Student: The target is the sulfur carrier protein ThiS from Rheinheimera: MSEKIDIYLNGDRLQVAVGIDLQQLQQQFAADQQVAIALNTEIMPRRCWPERVLQARDQVLIFNLVAGG

The starting binder is an antibody Fv: VH: QVQLVQSGGGVVQPRRSLRLSCAASGFTFGLMRMHWVRQAPGKGLEWVAVISGVRGDTYYADSVKGRFTVSRDNSKNTLYLQMNSLRAEDTSVYYCARVEPRPIGTGILVQVLDTWGQGTLVTVSS VL: QPVLTQPPSASGSPGQRVTISCSGSSSNFGRTDVNWYQQLPGTAPKLLIYSNNNRPSGVPDRFSGSKSGTSASLAISGLQSEDEAVYYCAADDESSPKGVVFGGGTKLTVL

The predicted pose of the binder on its target:
Amino acid sequence: MSEKIDIYLNGDRLQVAVGIDLQQLQQQFAADQQVAIALNTEIMPRRCWPERVLQARDQVLIFNLVAGG
Amino acid sequence: QVQLVQSGGGVVQPRRSLRLSCAASGFTFGLMRMHWVRQAPGKGLEWVAVISGVRGDTYYADSVKGRFTVSRDNSKNTLYLQMNSLRAEDTSVYYCARVEPRPIGTGILVQVLDTWGQGTLVTVSS
Amino acid sequence: QPVLTQPPSASGSPGQRVTISCSGSSSNFGRTDVNWYQQLPGTAPKLLIYSNNNRPSGVPDRFSGSKSGTSASLAISGLQSEDEAVYYCAADDESSPKGVVFGGGTKLTVL
């Protein structure tokens, strides 16, 4: 049986595989978009995404970067 | 610039239907929660509906539940409000609005209903 | 059904300070964050204050917000004629997940 955990993505509860990282999550939900990610309210630099493995009940925000104006 | 551009309003008879559109301009629509809020002439703001960005879960005010349907098409960067069985009391300016992350204090983000479209008038009149 | 109560009107002269109150009907109001919106005549609402006392970029510092257990308050110092608008408080609806409750709005007149 594949193991799953619950996380929150933009406030929505999702089941994801144990061992998923932020880059994999971004690829699944926001591929080819310029985005920023916050994990548990902390902004996560892009280079850290492949290294940050998600835990049960993690709060993830993925949001589009907006050109200044 | 980031804008929400609305269309689809007009004058319609009671018990008829109308679909409102709200399109993102100048950016990709994203995964953030979207709301519809309405304002009857000379009256205050009334929340109507919400659609979540990731799951697409929808929630409605009691006054419209069963008659209105919110949906979104991220490939077209467009939010929709399908309004069925329209009544005179549905006459309002309808706003779409987008939840945005905003900082509080040091490095903490909250989700806030921030960006609003220009509004679309719907008049339900026999 | 939570209700946010605001005075229907307020007024002041240029240069004065005015406050607009917002009180919630729910016993949980003390734990509820309040946002404020400005609606100039003929325009869409604009976020003015979020999470009780935070100003978005571009909002003058003469606008400020506060909240104590029974009410939230919007203060406008150095009142200017362009501040004439309707001001709404808003909070998440405790009885409707992901819904929003707006106050009835306060029409500010600059004399």
């Amino acid at each position: 049986m594949s193991e799953k955990i619950d996380i929150y993505l933009n406030g929505d509860r999702l089941q994801v595989a144990v061992g998923i990282d932020l880059q994999q999550l971004q690829q699944q939900f926001a591929a080819d978009q310029q985005v920023a990610i916050a994990l548990n309210t902390e902004i996560m630099p892009r280079r850290c995404w492949p290294e940050r493995v998600l835990q049960a009940r993690d709060q993830v925000l993925i949001f589009n970067l907006v050109a200044g104006g | 610039q980031v804008q929400l551009v609305q269309s689809g309003g007009g004058v319609v008879q009671p018990r008829r239907s109308l679909r409102l559109s709200c399109a993102a301009s100048g950016f990709t629509f994203g995964l953030m929660r979207m709301h519809w809020v309405r304002q009857a002439p000379g009256k205050g703001l009334e929340w109507v509906a919400v659609i979540s960005g990731v799951r697409g879960d929808t929630y409605y005010a009691d006054s419209v539940k069963g008659r209105f349907t919110v949906s979104r098409d991220n490939s077209k960067n467009t939010l929709y409000l399908q309004m069925n069985s329209l009544r005179a009391e549905d006459t309002s300016v309808y706003y779409c609005a987008r939840v945005e992350p905003r900082p509080i204090g040091t490095g903490i983000l909250v989700q806030v209903l921030d960006t609003w479209g220009q509004g679309t008038l719907v008049t339900v009149s026999s | 059904q939570p209700v946010l109560t605001q005075p229907p009107s307020a007024s002041g002269s240029p240069g004065q300070r005015v406050t607009i109150s917002c009180s919630g009907s729910s016993s949980n109001f003390g734990r509820t964050d309040v946002n404020w919106y400005q609606q100039l005549p003929g325009t869409a609402p604009k976020l003015l204050i979020y999470s009780n006392n935070n100003r978005p970029s571009g909002v003058p510092d003469r606008f400020s917000g506060s909240k104590s257990g029974t009410s939230a308050s919007l203060a406008i110092s150095g009142l200017q004629s362009e501040d004439e608008a309707v001001y709404y408080c808003a909070a998440d609806d405790e009885s409707s997940p992901k819904g929003v409750v707006f106050g009835g709005g306060t029409k500010l007149t600059v004399l």

Where do they meet?

Tutor: At the target's strands around Asp12 and Phe63, nearby loops, and helical Phe29. Numbering each chain sequentially, heavy Leu31 lies against target Phe29 and Ile62, heavy CDR-H2 surrounds target Asp12, and heavy CDR-H3 covers target Leu61 and Phe63. Light Lys98 hydrogen-bonds to the target Gly11 backbone. Every structure and binding verdict here is computed, not measured.

Student: Would heavy p.Arg55Gly with p.Ile108Glu be a step backward?

Tutor: No, the prediction is more like standing still. Heavy Arg55 in CDR-H2 hydrogen-bonds to target Asp12 and the Arg13 backbone. Glycine loses both, but heavy Gly53 picks up a backbone bond to Asp12, perhaps compensating. Heavy position 108 only grazes target Thr41 either way. We keep the starting design.

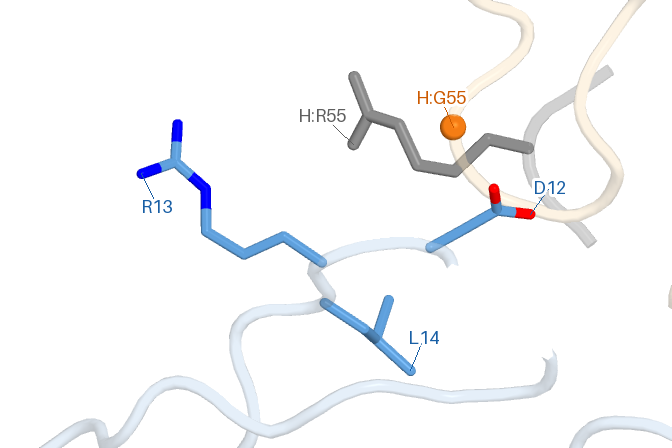
Heavy p.Arg55Gly near target Asp12, Arg13 and Leu14, with the old side chain gray, the new orange and target residues blue. Here and below, any dashes link polar atoms that lie close in one sampled model; the discussion ignores those that don't recur across predictions.

Student: Is the heavy p.Leu31Phe variant a tighter or looser binder?

Tutor: Neither; predicted affinity roughly matches the start. This CDR-H1 position keeps its backbone bond to target Asn10 and its packing on Phe29 and Ile62. The larger ring also reaches target Ala30, to no evident benefit.

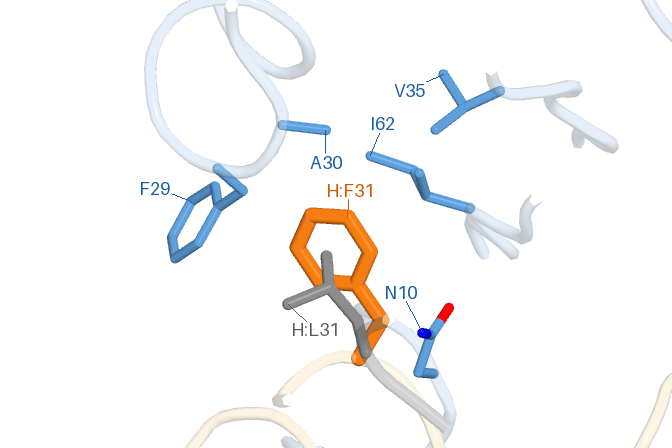
Heavy p.Leu31Phe near target Asn10, Phe29, Ala30 and Ile62.

Student: Would heavy p.Met32Tyr count as affinity maturation?

Tutor: Yes, predicted affinity rises greatly. The CDR-H1 methionine only brushes the target. Tyrosine packs against target Phe63 and Asn64 and hydrogen-bonds to both the side chain and backbone of Asn64. A ring bearing a hydroxyl seems to suit this mixed aromatic and polar patch, outweighing some lost CDR-H3 packing. This becomes the current lead.

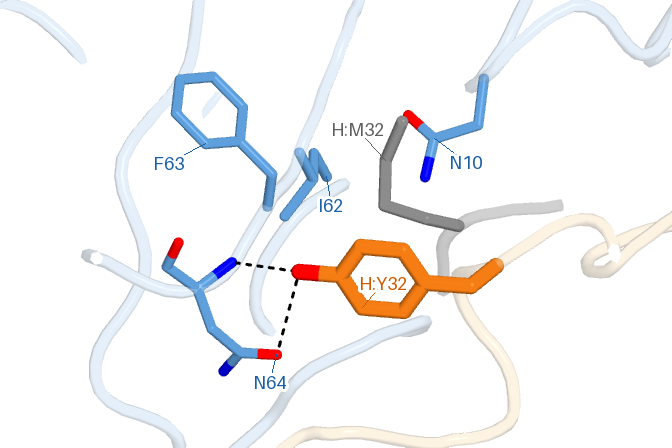
Heavy p.Met32Tyr near target Phe63 and Asn64.

Student: Would heavy p.Gly30Asn with p.Arg33Tyr make the binder better?

Tutor: Probably, yes; the prediction improves. Neither original CDR-H1 residue holds a steady contact, nor does the new asparagine. Heavy Tyr33, however, rests on target Gly11 and Asp12, hydrogen-bonding to both. The pose shifts, bringing heavy Pro103 onto target Ala38 and Phe63. Tyrosine is the likelier contributor, though the mutations are not separated. Both join the current lead.

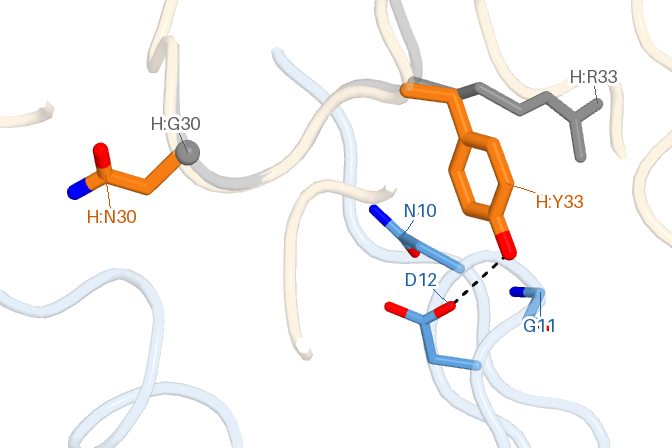
Heavy p.Arg33Tyr and p.Gly30Asn with target Asn10, Gly11 and Asp12.

Student: Which way does affinity move with heavy p.Tyr32Ser and p.Pro101Glu?

Tutor: Sharply downward in the prediction, with no reliable pose to inspect. Serine presumably cannot span the gap to target Asn64, while glutamate puts a charge where the CDR-H3 proline meets hydrophobic target Leu61 and Phe63. Either could be responsible.

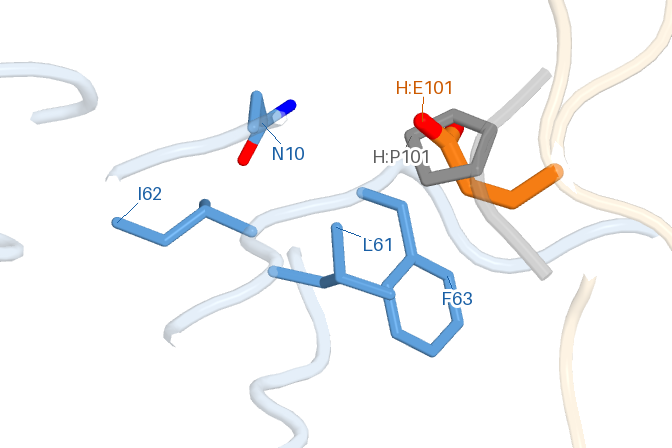
Heavy p.Pro101Glu near target Leu61, Ile62 and Phe63.

Student: Would heavy p.Pro101Val with p.Leu109Tyr be a step backward?

Tutor: Yes, predicted binding worsens. Heavy Leu109 in CDR-H3 lies on target Asn10 and Gly11 in the current lead, whereas tyrosine sits on target Ile43 and Phe63 in a shifted pose. Heavy Val101 keeps target Phe63 but not Leu61, and heavy Pro103 loses its packing.

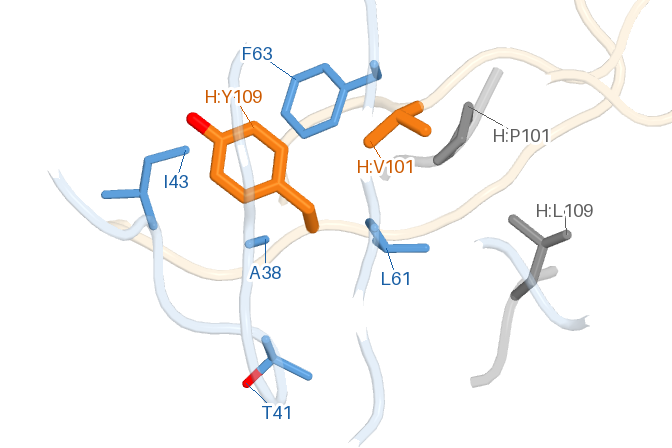
Heavy p.Leu109Tyr and p.Pro101Val near target Ile43, Leu61 and Phe63, with the old binder overlaid on the new pose.

Student: Is heavy p.Thr106Pro with p.Leu109Tyr tighter or looser than the current lead?

Tutor: Looser, as modelled. Heavy position 106 merely skims target Thr41 either way. Heavy Tyr109 again moves to target Ile43 and Phe63, and heavy Pro103 again loses its hold. The repetition suggests the bulky tyrosine displaces useful packing, though it never appears alone.

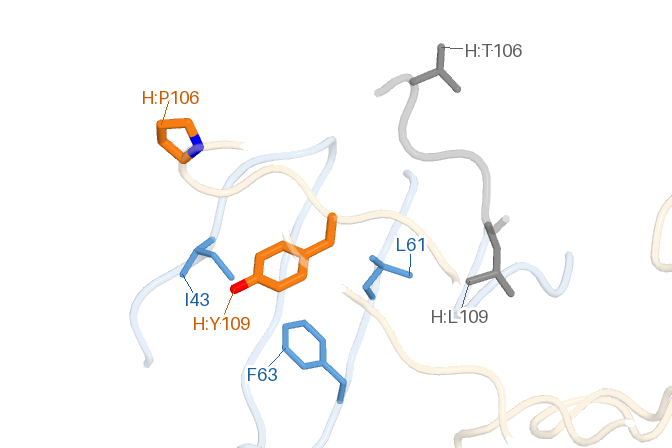
Heavy p.Leu109Tyr and p.Thr106Pro with target Ile43, Leu61 and Phe63, the old binder overlaid on the new pose.

Student: Would heavy p.Leu31Val with p.Tyr33Asp mature affinity?

Tutor: No, predicted affinity erodes badly, and the pose is too uncertain to read. Valine may fall short of target Phe29 and Ile62, and aspartate replaces a hydrogen-bonding partner of target Asp12 with a charge likely to repel it.

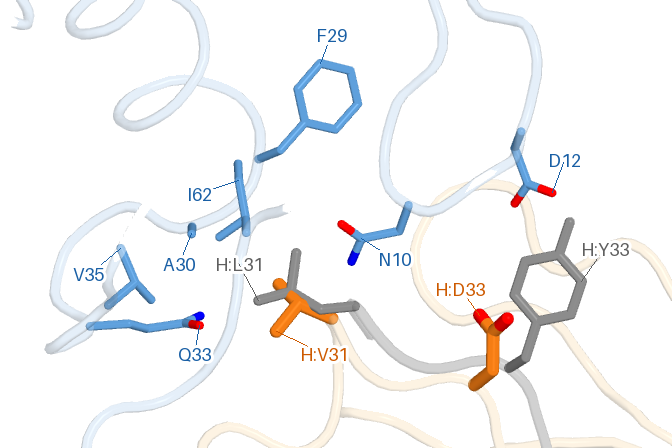
Heavy p.Leu31Val and p.Tyr33Asp with target Asp12, Phe29 and Ile62.

Student: Would heavy p.Thr28Gln with p.Gly105Leu improve the binder?

Tutor: Probably not; the prediction looks far worse. Heavy Thr28 in CDR-H1 hydrogen-bonds to target Gln33 and Asn64. The longer glutamine keeps its backbone bond and packing but loses those side-chain bonds, and heavy Tyr32 stops packing on Asn64. Heavy position 105 stays marginal, near target Thr41, so I suspect the lost threonine.

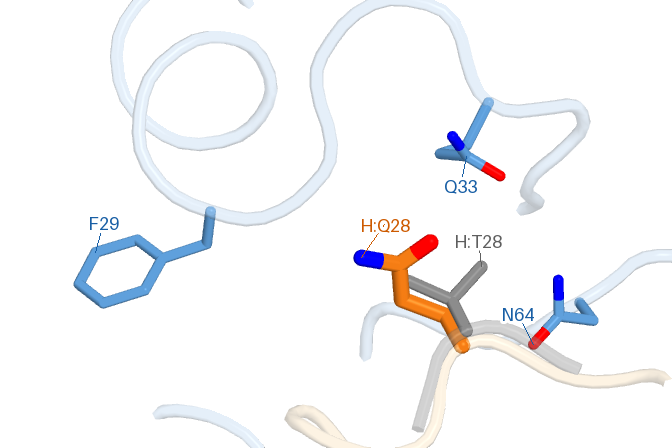
Heavy p.Thr28Gln near target Phe29, Gln33 and Asn64.

Student: Where does affinity go with heavy p.Pro101Gln and p.Arg102Ala?

Tutor: Downward, by prediction. Glutamine only brushes target Leu61 and Phe63, where proline sits snugly. Heavy Ala102 gains packing on Phe63, which arginine lacks, without rescuing the variant. A polar side chain may fit poorly at heavy position 101.

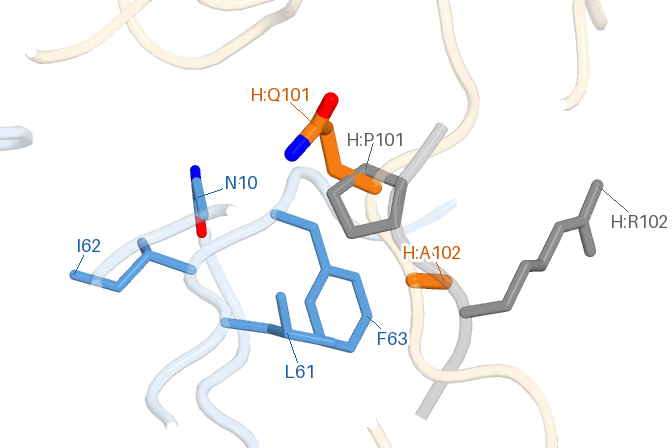
Heavy p.Pro101Gln and p.Arg102Ala near target Leu61 and Phe63.

Student: Would heavy p.Thr28Ile with p.Tyr33Arg be a step backward?

Tutor: Yes, a large predicted one. Isoleucine packs on target Gln33 and Asn64 but has no hydroxyl to bond with them. Arginine finds no steady partner, despite the negative charge of target Asp12, so the tyrosine's contacts vanish. The pose shifts and heavy Pro103 lets go too.

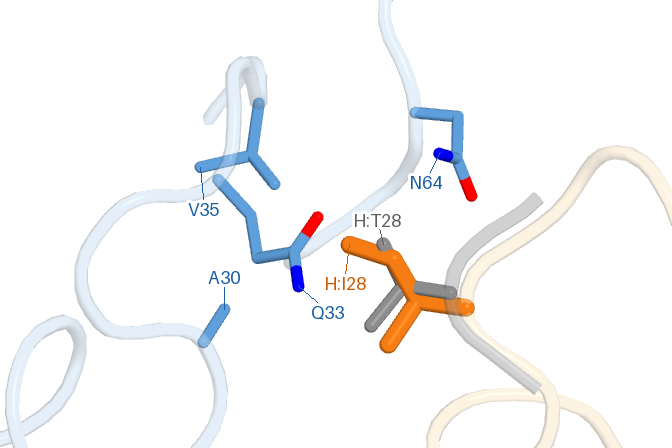
Heavy p.Thr28Ile near target Gln33 and Asn64.

Student: Does heavy p.Tyr32Asn bind more tightly or more loosely?

Tutor: Much more loosely, the prediction says. Asparagine hardly reaches target Asn64 and leaves Phe63, and a new bond from heavy Glu100 to the Asn64 backbone does not compensate. Polarity alone seems insufficient without tyrosine's reach and ring.

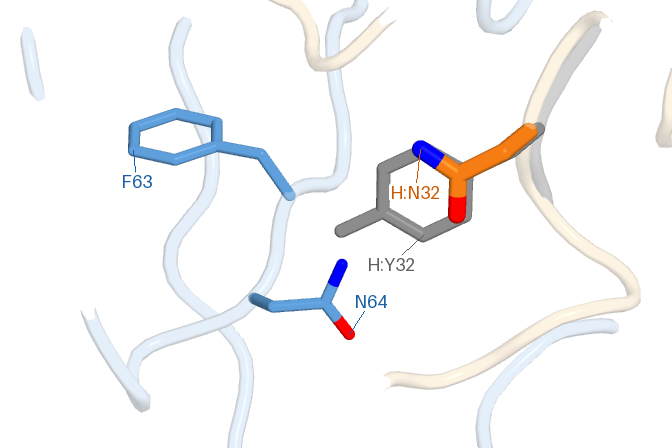
Heavy p.Tyr32Asn near target Phe63 and Asn64.

Student: Would heavy p.Leu31Phe with p.Ile104Leu be affinity-maturing?

Tutor: No, predicted affinity drops steeply. Here phenylalanine gains target Leu9 but loses Ala30 and the backbone bond to Asn10, while heavy Thr28 and Pro101 shed some packing. Heavy position 104 has no steady contact either way. Since phenylalanine is neutral in the starting design, either the changed surroundings or an indirect effect of Leu104 may matter.

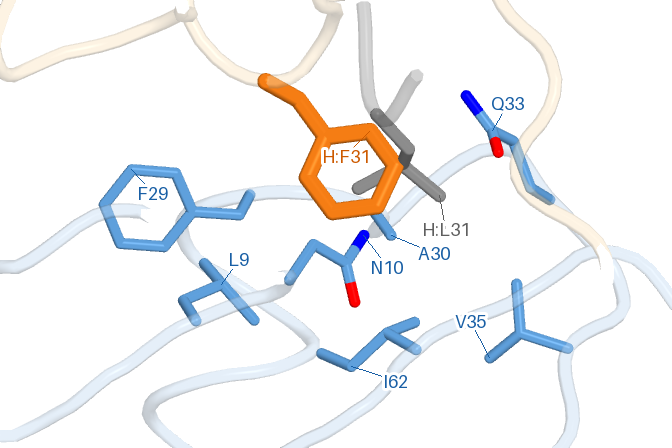
Heavy p.Leu31Phe near target Leu9, Asn10, Phe29 and Ile62.

Student: Would heavy p.Arg55Thr make it better?

Tutor: Probably not; the prediction looks unchanged. Threonine still touches target Asp12 but gives up arginine's hydrogen bonds, and heavy Tyr33 and Val54 each lose a bond too. As with glycine, the arginine appears dispensable. The current lead stays.

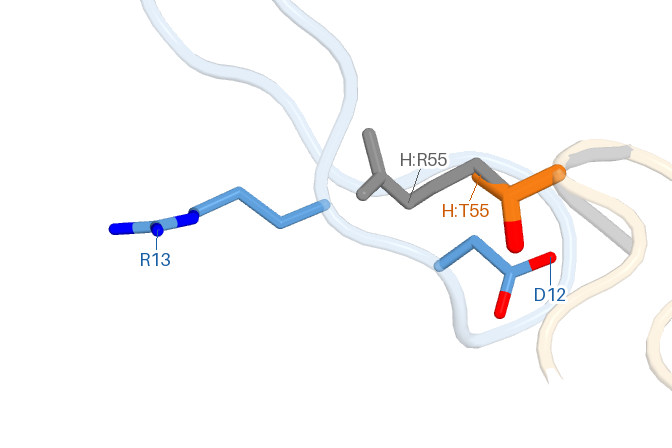
Heavy p.Arg55Thr near target Asp12 and Arg13.

Student: Which direction does affinity take with heavy p.Thr28Asn and p.Arg55His?

Tutor: Far downward, as computed. Histidine preserves arginine's contacts, but asparagine trades the bonds to target Gln33 and Asn64 for one to the Phe29 backbone. Heavy Tyr32 also loosens its grip on Asn64. That again points toward heavy position 28, without isolating it.

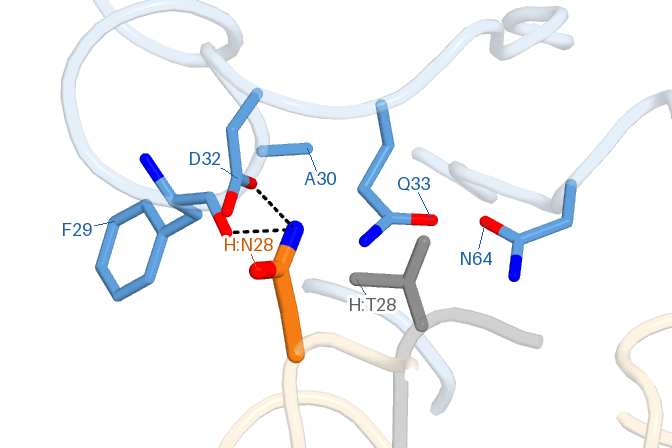
Heavy p.Thr28Asn near target Phe29, Gln33 and Asn64.

Student: Would heavy p.Ser52Glu set the binder back?

Tutor: Yes, predicted binding worsens greatly. This CDR-H2 serine hydrogen-bonds to target Asp12. Glutamate loses that bond and presses a negative charge against the aspartate, so repulsion is the likely cause.

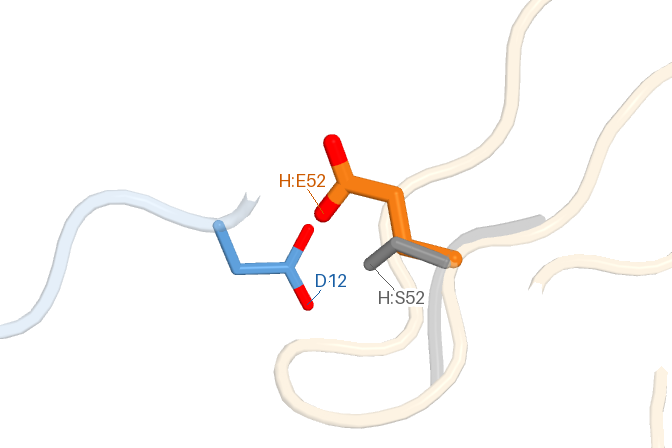
Heavy p.Ser52Glu beside target Asp12.

Student: Is heavy p.Phe27Leu tighter or looser?

Tutor: Looser in the prediction. Both residues only graze the target around Asn64, so contacts do not explain it. The phenylalanine may support the shape of CDR-H1.

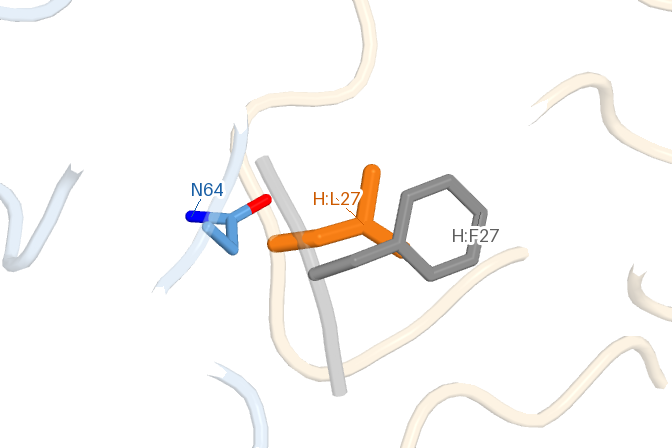
Heavy p.Phe27Leu near target Asn64.

Student: Would heavy p.Arg55Thr with p.Pro101Val mature affinity?

Tutor: Yes, predicted affinity improves. Valine keeps proline's packing on target Leu61 and Phe63 and adds Asn10. Threonine again just rests on target Asp12, and heavy Tyr33 loses its hold on target Gly11. Because threonine alone is neutral, valine probably supplies the gain in this setting, which also casts suspicion on its earlier partner, heavy Tyr109. Both mutations join the current lead.

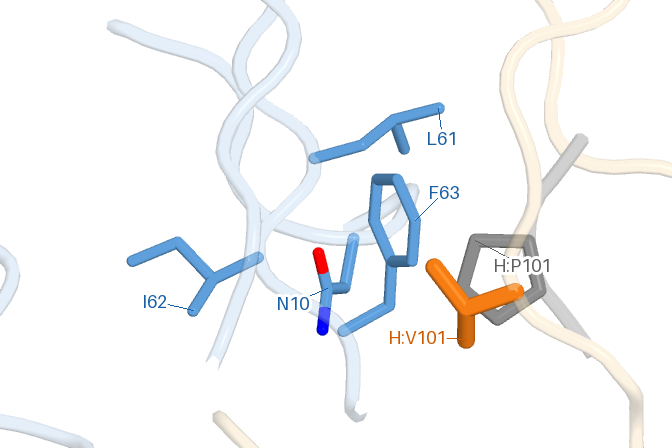
Heavy p.Pro101Val near target Asn10, Leu61 and Phe63.

Student: Which design is best overall?

Tutor: That one, carrying heavy p.Gly30Asn, p.Met32Tyr, p.Arg33Tyr, p.Arg55Thr and p.Pro101Val. It is predicted to bind far better than the start, with a confidently modelled interface: VH: QVQLVQSGGGVVQPRRSLRLSCAASGFTFNLYYMHWVRQAPGKGLEWVAVISGVTGDTYYADSVKGRFTVSRDNSKNTLYLQMNSLRAEDTSVYYCARVEVRPIGTGILVQVLDTWGQGTLVTVSS VL: QPVLTQPPSASGSPGQRVTISCSGSSSNFGRTDVNWYQQLPGTAPKLLIYSNNNRPSGVPDRFSGSKSGTSASLAISGLQSEDEAVYYCAADDESSPKGVVFGGGTKLTVL

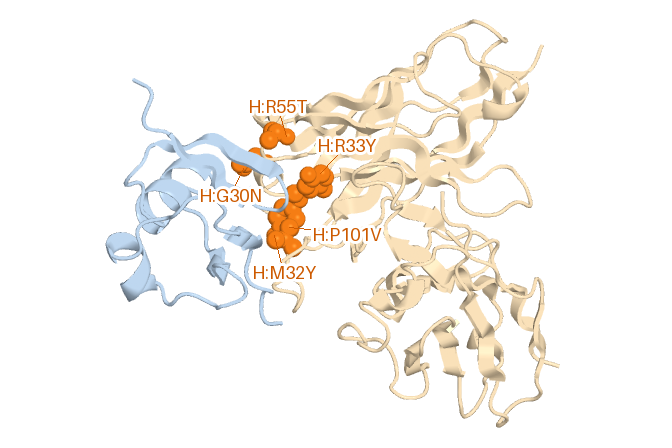
The final complex, with the target pale blue, the binder pale orange and side chains that differ from the start as orange spheres.

Student: So what does this target want?

Tutor: The predictions favor an interface centered on heavy CDR-H1: Thr28 and Tyr32 hydrogen-bonding to target Asn64, Leu31 against target Phe29 and Ile62, and Phe27 retained. Target Asp12 is best met by neutral hydroxyls, from heavy Tyr33 and Ser52, while heavy position 55 is tolerant. Target Leu61 and Phe63 suit compact nonpolar side chains, with heavy Val101 on both and Pro103 on Phe63.

They disfavor acids facing target Asp12, short side chains at heavy position 32 and, less certainly because those mutations come in pairs, replacing heavy Thr28, polar residues at heavy 101 and tyrosine at heavy 109.